Student: How can a binder grip a mostly helical site where leucine, valine and methionine lie beside charged aspartate and lysine? It has to cover greasy surface without leaving those charges stranded.

Tutor: That is the problem posed by this target, a NIF system FeS cluster assembly NifU C-terminal domain-containing protein. All structures and outcomes here are computed predictions, so real binding may differ.

Student: The target sequence is: MNAPASSRTSSHDARAQRLERIREVVDARVRPDLNADGGDVEVVGIDEDDIVQIRLLGACQGCVSSVHTTTMLVEKAVKAEVPEVRFLEAIP

The binder is a nanobody, numbered sequentially along its chain, starting from: QLQLVESGGGLVQAGGSLRLSCTASGSAAVMGWFRQGPGKEREFVAVITIDDGSTYYVDSVKGRFTISRDNAKNTLYLQMNSLKSEDTAVYYCAASRREYSGFSYWGKGTRVTVSS

The two are predicted to dock like this:
């Protein structure tokens, strides 16, 4: 009795496809707003738990307050297109 | 350009309720409430997206505070129930004309004091 073949390549491809969709959403819906105010955003990656890391860049007007709310709103936009995502977290 | 005027702050007993209002002079994509307690940094309380009415809250106020908006009056509300002494703060209305930008417009704040 052979052990079942792993589908790790398919899981890797699925995660890479999710990351691509996430970047498309962020590029289309989020980045223009941030760029208009002198900021930017980087989608750093997606891990095995479907948690997405982002980095908010540029001018830091009200950083503590804005980072939290911006991350929550970006998460809303991302989950609307990529429902597999569990949540977003902002990293330095 | 976009002006925000808060009202409704005051002195209230613990366990009590209070409703804050914020009238905006123009349209916004996102509006929210922030607060700054004595000796603390300003912290997020609640936010609402104008296009679809989605709401988000800091964990410490979930189930006690409700953000809402009257589109016809261009007025934002914060209903605060079951108030605790830790809710004592100056509450600020905030707004953005873009959904994913940080908040660029702020009111002068309204003081809420919760006494035990």
């Amino acid at each position: 009795m052979n052990a079942p073949a792993s589908s790790r390549t398919s899981s890797h491809d699925a995660r890479a496809q999710r990351l691509e969709r996430i970047r498309e959403v962020v590029d289309a819906r989020v980045r223009p707003d941030l760029n208009a105010d002198g900021g930017d955003v980087e989608v750093v990656g997606i891990d095995e738990d479907d948690i997405v890391q982002i980095r908010l860049l540029g001018a830091c007007q009200g950083c503590v307050s804005s980072v939290h709310t911006t991350t929550m709103l970006v998460e809303k936009a991302v989950k609307a297109e990529v429902p597999e995502v569990r949540f977003l977290e902002a990293i330095p | 350009q976009l002006q925000l005027v808060e009202s409704g702050g005051g002195l209230v007993q613990a366990g009590g309720s209070l409703r804050l209002s914020c009238t905006a002079s123009g349209s916004a994509a996102v509006m929210g409430w922030f607060r700054q307690g004595p000796g603390k940094e300003r912290e997020f309380v609640a936010v609402i997206t104008i296009d679809d009415g989605s709401t988000y809250y800091v964990d410490s106020v979930k189930g006690r505070f409700t953000i809402s908006r009257d589109n016809a009056k261009n007025t934002l509300y914060l209903q605060m129930n079951s108030l605790k002494s830790e809710d004592t703060a100056v509450y600020y209305c905030a707004a953005s004309r873009r959904e994913y930008s940080g908040f660029s417009y702020w009111g002068k704040g309204t003081r809420v004091t919760v006494s035990s």

Binder F103 rests against target T69. What does F103S do?

Tutor: Predicted affinity is lower, and the mutant has no reliable binding pose. Serine probably offers too little nonpolar surface to cover T69.

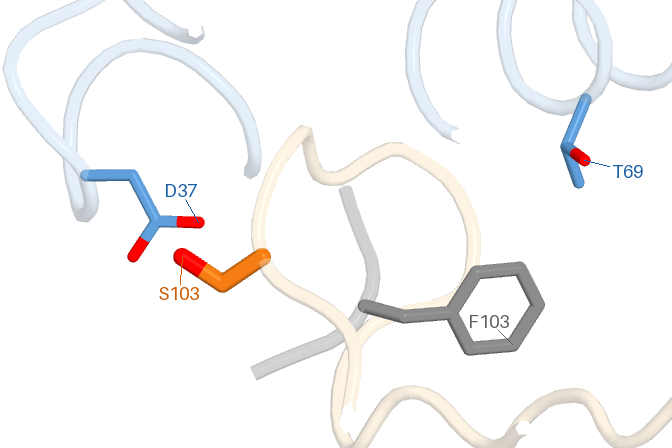
F103S near target D37 and T69, with the old side chain gray, the new one orange and target residues blue. Here and below, any dashes link polar atoms that lie close in one sampled model; the text goes by what most predictions agree on, which may be fewer bonds.

Student: What about S54R/F103P? Binder S54 touches target K76, and F103 again starts on T69.

Tutor: Predicted affinity is far lower, with no dependable placement. Arginine may repel K76, or proline may distort the loop, but their effects cannot be separated.

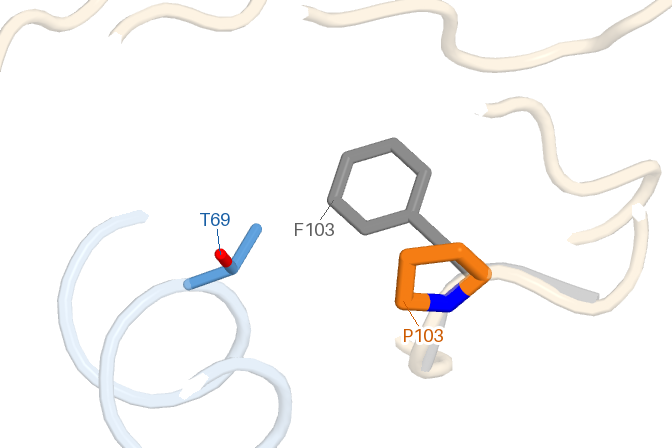
F103P beside target T69.

Student: Binder S101 hydrogen-bonds to target D37 and the backbone of D33. How does S101G fare?

Tutor: Predicted affinity is about the same, so the parent sequence stays. The glycine backbone bonds to target T70, perhaps offsetting the lost bonds.

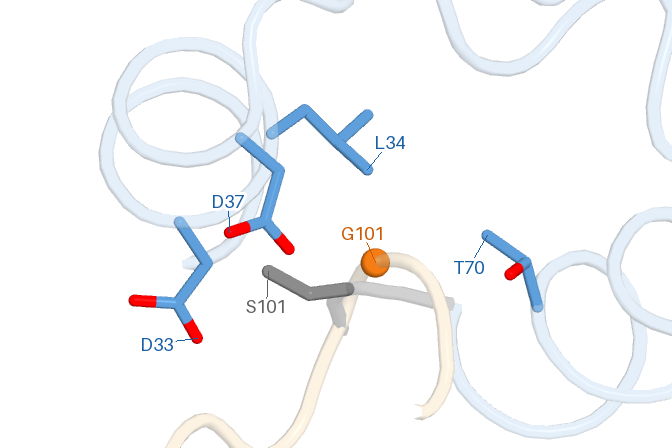
S101G among target D33, L34, D37 and T70.

Student: Binder Y56 lies across target M72, L73 and K76, while R98 touches D33 and A36 and forms a salt bridge with D37. What happens with Y56N/R98I?

Tutor: The mutant has far lower predicted affinity and cannot be placed with confidence. It gives up both an aromatic ring and a positive charge, and either could matter.

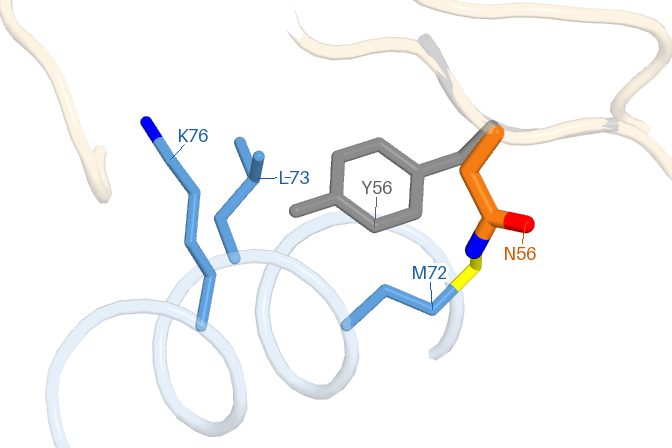
Y56N, overlaid on the parent's pose, with target M72, L73 and K76.

Student: And D52T/S101T? Binder D52 pairs with the charge of target K76, and S101 bonds to D33 and D37.

Tutor: Predicted affinity hardly moves, and neither mutation is kept. T52 makes no lasting contact, while T101 nestles against target D33, L34 and D37. Binder F34 also leaves target S65, and binder E99 loses its salt bridge to K76, so charge pairing with that lysine seems dispensable.

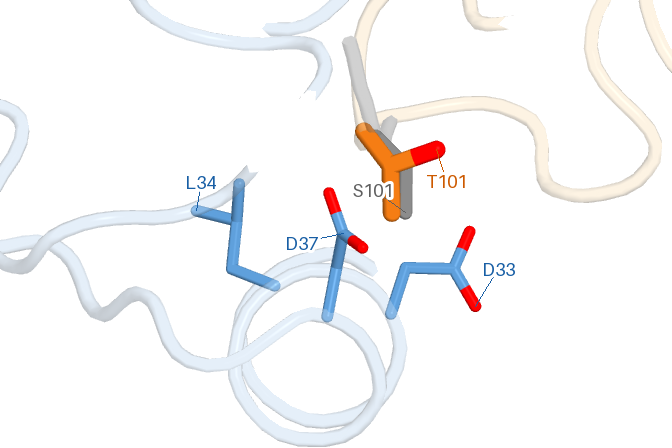
S101T beside target D33, L34 and D37.

Student: What does R98G do alone, at the arginine that meets target D33, A36 and D37?

Tutor: It lowers predicted affinity and leaves the pose uncertain. Glycine can neither cover that patch nor balance its negative charge, and it may loosen the loop.

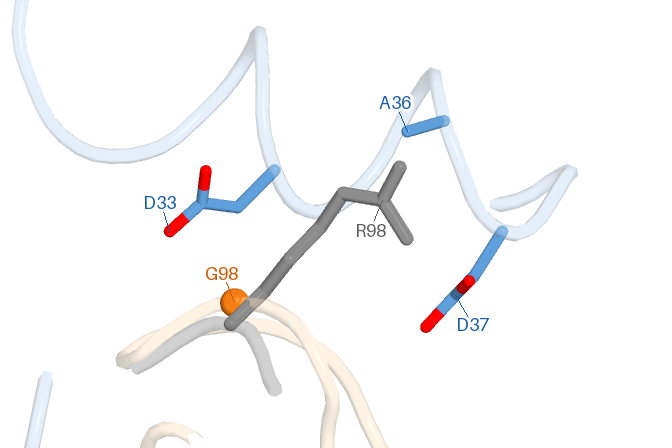
R98G with target D33, A36 and D37.

Student: Binder Y100 sits among target R29, V30, D33, L73, V74 and A77, its backbone bonded to D33. What of S54R/Y100H, which also changes the serine on K76?

Tutor: Predicted affinity is far lower, and no trustworthy pose emerges. The smaller, more polar histidine may fill this largely nonpolar pocket poorly, though S54R could also be responsible.

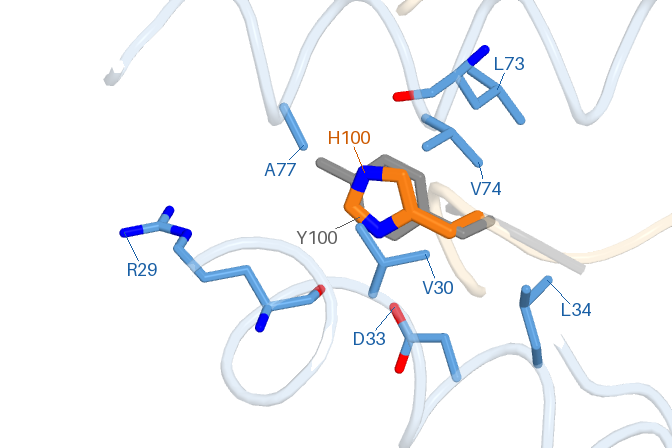
Y100H amid target R29, V30, D33, L73, V74 and A77.

Student: How about S101A, at the serine bonded to target D33 and D37?

Tutor: Predicted affinity is essentially unchanged, and serine stays. Alanine simply leans on D37. With glycine, threonine and alanine all tolerated, serine's hydrogen bonds look optional.

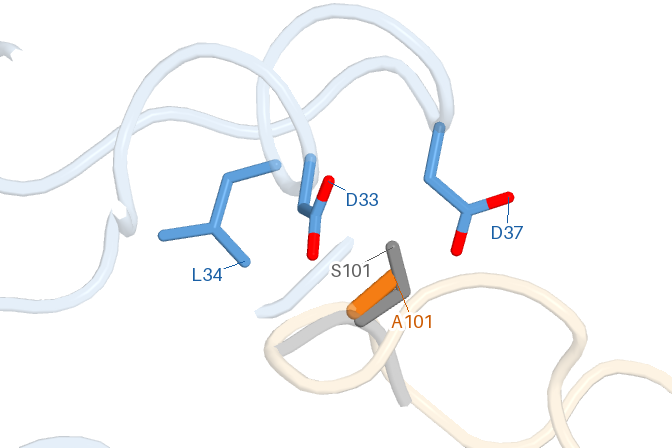
S101A near target D33, L34 and D37.

Student: What does F103L do to the binder's contact with target T69?

Tutor: Predicted affinity is higher, and this mutant becomes the parent sequence. Leucine still covers T69, and its backbone gains a hydrogen bond to target S66, although binder F44 and Y56 lose touch with T69 and L73 respectively. Leucine may keep the nonpolar cover that serine lacks while letting the backbone settle closer.

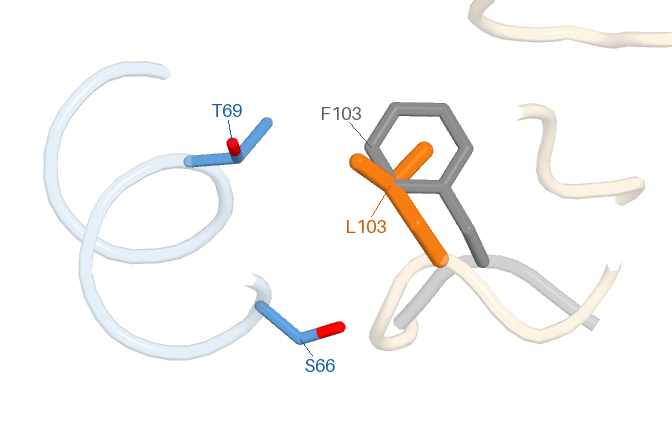
F103L with target S66 and T69.

Student: From there, what about Y100I/G102N? Binder Y100 fills its pocket, and G102 only grazes target S66 and T70.

Tutor: That pair gives lower predicted affinity. Isoleucine keeps much of the pocket but misses target R29 and A77. N102 bonds to target T70 and the A59 backbone, and binder D51 gains a salt bridge to K76, but binder S101 and L103 lose their bonds to D33 and S66. The new polar contacts apparently fail to repay the losses, though neither mutation is isolated.

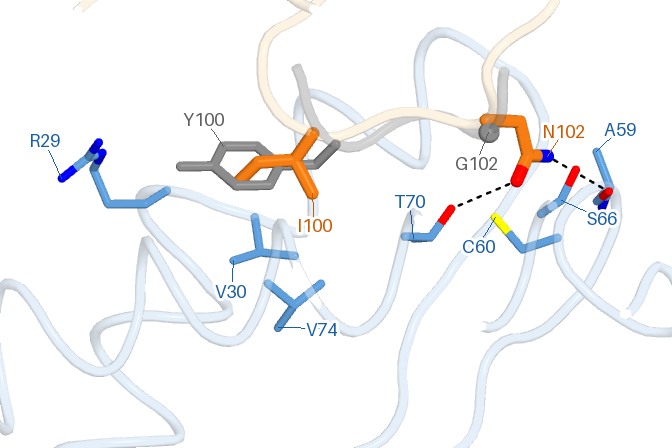
Y100I/G102N with target R29, V30, A59, S66, T70 and V74.

Student: Binder T49 brushes target L73 and K76, and E99 bonds through its backbone to D33. How does T49V/E99L do?

Tutor: It raises predicted affinity, and both mutations carry forward. V49 still only brushes L73, L99 keeps the backbone bond, and binder Y56 regains L73. The contacts explain little, but removing a negative charge near target D33 might help.

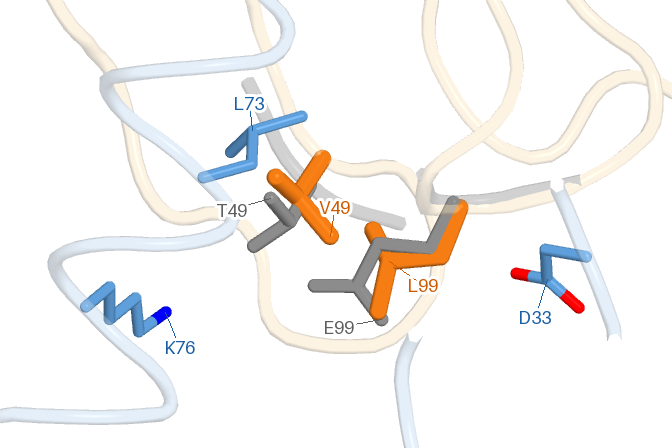
T49V/E99L near target D33, L73 and K76.

Student: And V49F/Y56W, with binder V49 at the edge of target L73, and Y56 on M72 and L73?

Tutor: Predicted affinity drops far lower, with no convincing pose. Two enlarged side chains may crowd the same stretch of helix.

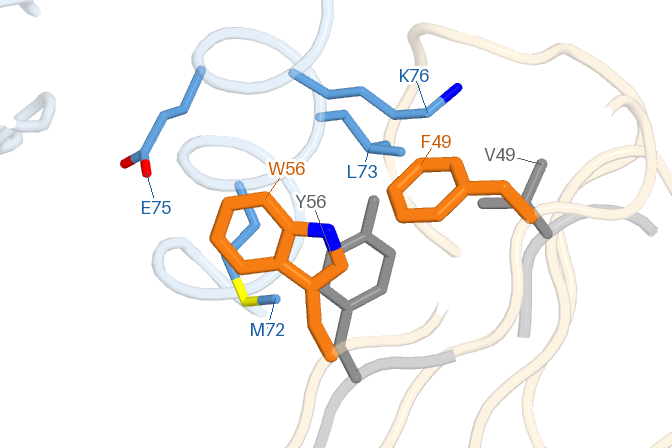
V49F/Y56W beside target M72, L73, E75 and K76.

Student: Binder R97 has no stable contact with the target. What does R97L change?

Tutor: Predicted affinity stays level, so the parent sequence stands. Leucine makes no lasting contact either, which probably explains the indifference.

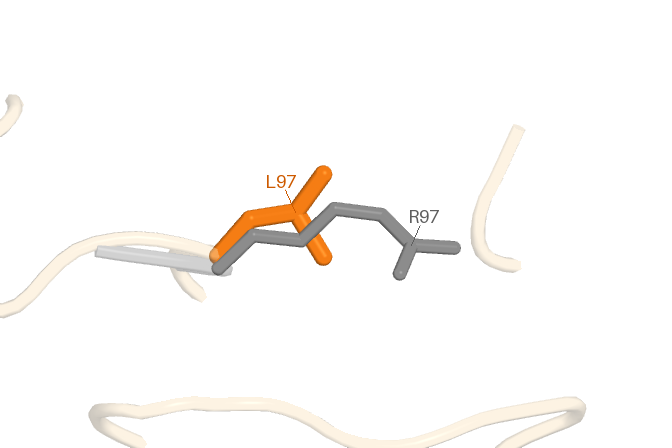
R97L, with no target residue close enough to draw.

Student: What about R97L/G102P? Binder R97 is off the interface, and G102 skims target D37, C63, S66 and T70.

Tutor: Predicted affinity is higher, making this the parent sequence. L97 remains uninvolved, while proline presses against target L34 and the loop residue C60. Since R97L alone is neutral, G102P likely supplies the gain, adding nonpolar contact and perhaps stiffening the binder's loop.

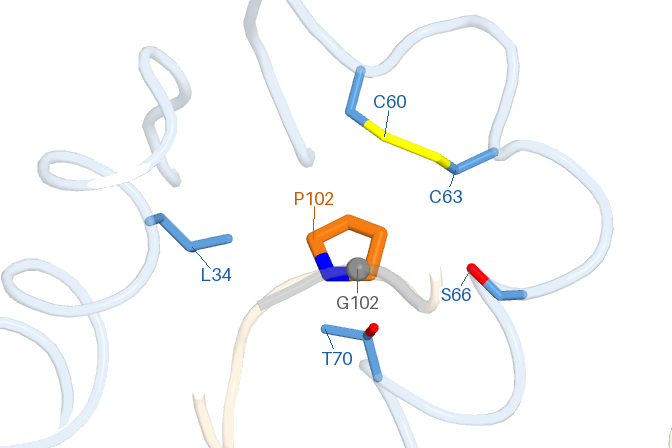
G102P among target L34, C60, C63, S66 and T70.

Student: Binder Y56 now covers target M72, L73 and K76, while S104 has no steady partner. What follows from Y56A/S104I?

Tutor: Far lower predicted affinity. Alanine scarcely reaches M72, while I104 meets target S65 and S66. Binder residues 100 to 102 gain some contacts and lose others, and binder V47 leaves target T69. Losing the ring's broad cover is a plausible cause, but S104I may contribute.

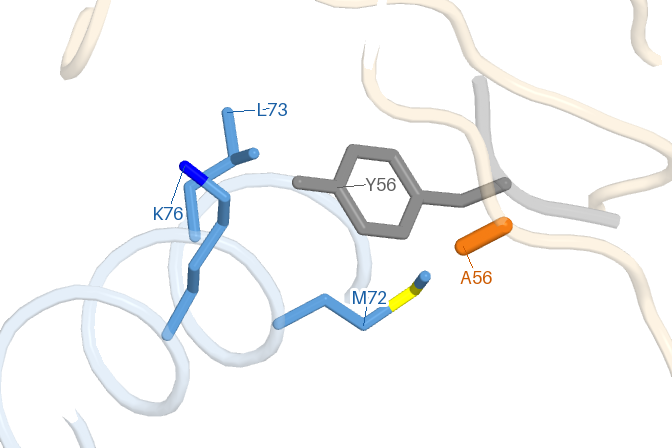
Y56A with target M72, L73 and K76.

Student: How does S101K/L103N fare? Binder S101 bonds to target D33 and D37, and L103 holds S66 and T69.

Tutor: Its predicted affinity is far lower, and its placement is unresolved. Lysine may be too long despite the nearby aspartates, and asparagine, like serine, may be too polar at 103.

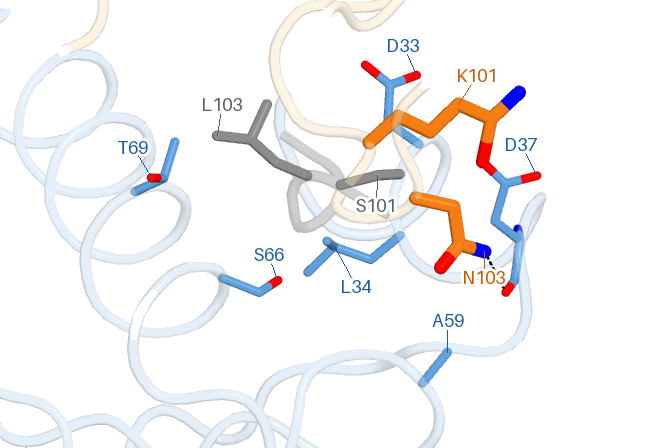
S101K/L103N near target D33, D37, S66 and T69.

Student: And R98G/Y100W, with binder R98 paired to target D37, and Y100 in the pocket around V30 and L73?

Tutor: Predicted affinity is much lower, without a credible pose. R98G is unfavorable alone in an earlier parent, so tryptophan's share is unclear, although it may overfill the pocket.

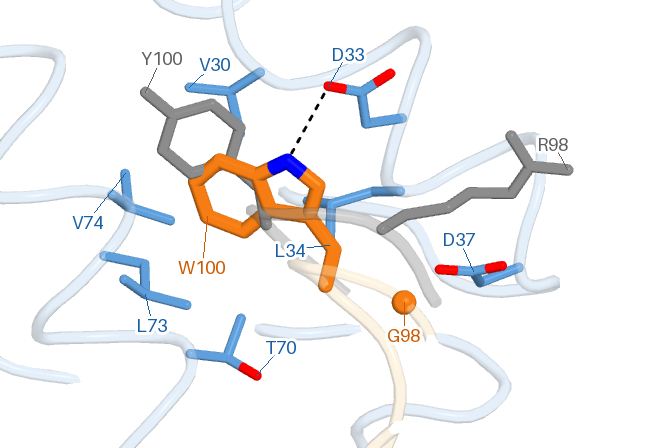
R98G/Y100W with target V30, D33, D37, L73 and V74.

Student: Which design comes out best overall?

Tutor: The one carrying T49V/R97L/E99L/G102P/F103L, with a confidently modelled interface and far higher predicted affinity than the start. Its sequence is: QLQLVESGGGLVQAGGSLRLSCTASGSAAVMGWFRQGPGKEREFVAVIVIDDGSTYYVDSVKGRFTISRDNAKNTLYLQMNSLKSEDTAVYYCAASLRLYSPLSYWGKGTRVTVSS

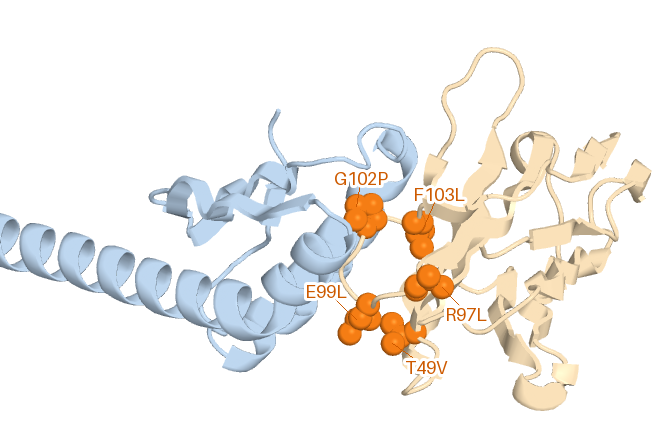
The whole final complex, with the target pale blue, the binder pale orange and side chains that differ from the start as orange spheres.

Student: So what does this target want from a binder?

Tutor: The predictions favor an interface carried by binder residues 98 to 103. Arginine at 98 pairs with target D37, and tyrosine at 100 fills the pocket lined by V30, L73 and V74. A small residue suits 101, proline at 102 meets target L34 and C60, and leucine at 103 covers T69, while backbone hydrogen bonds tie the loop to D33 and S66. Outside the loop, binder Y56 spans target M72, L73 and K76. Valine at 49 and leucine at 99 are favored as a pair.

The predictions argue against stripping the side chain from 98 or putting a small polar one at 103. Less certainly, because the evidence comes from double mutants, they discourage resizing either tyrosine, adding bulk at 49, and placing long positive side chains at 54 or 101.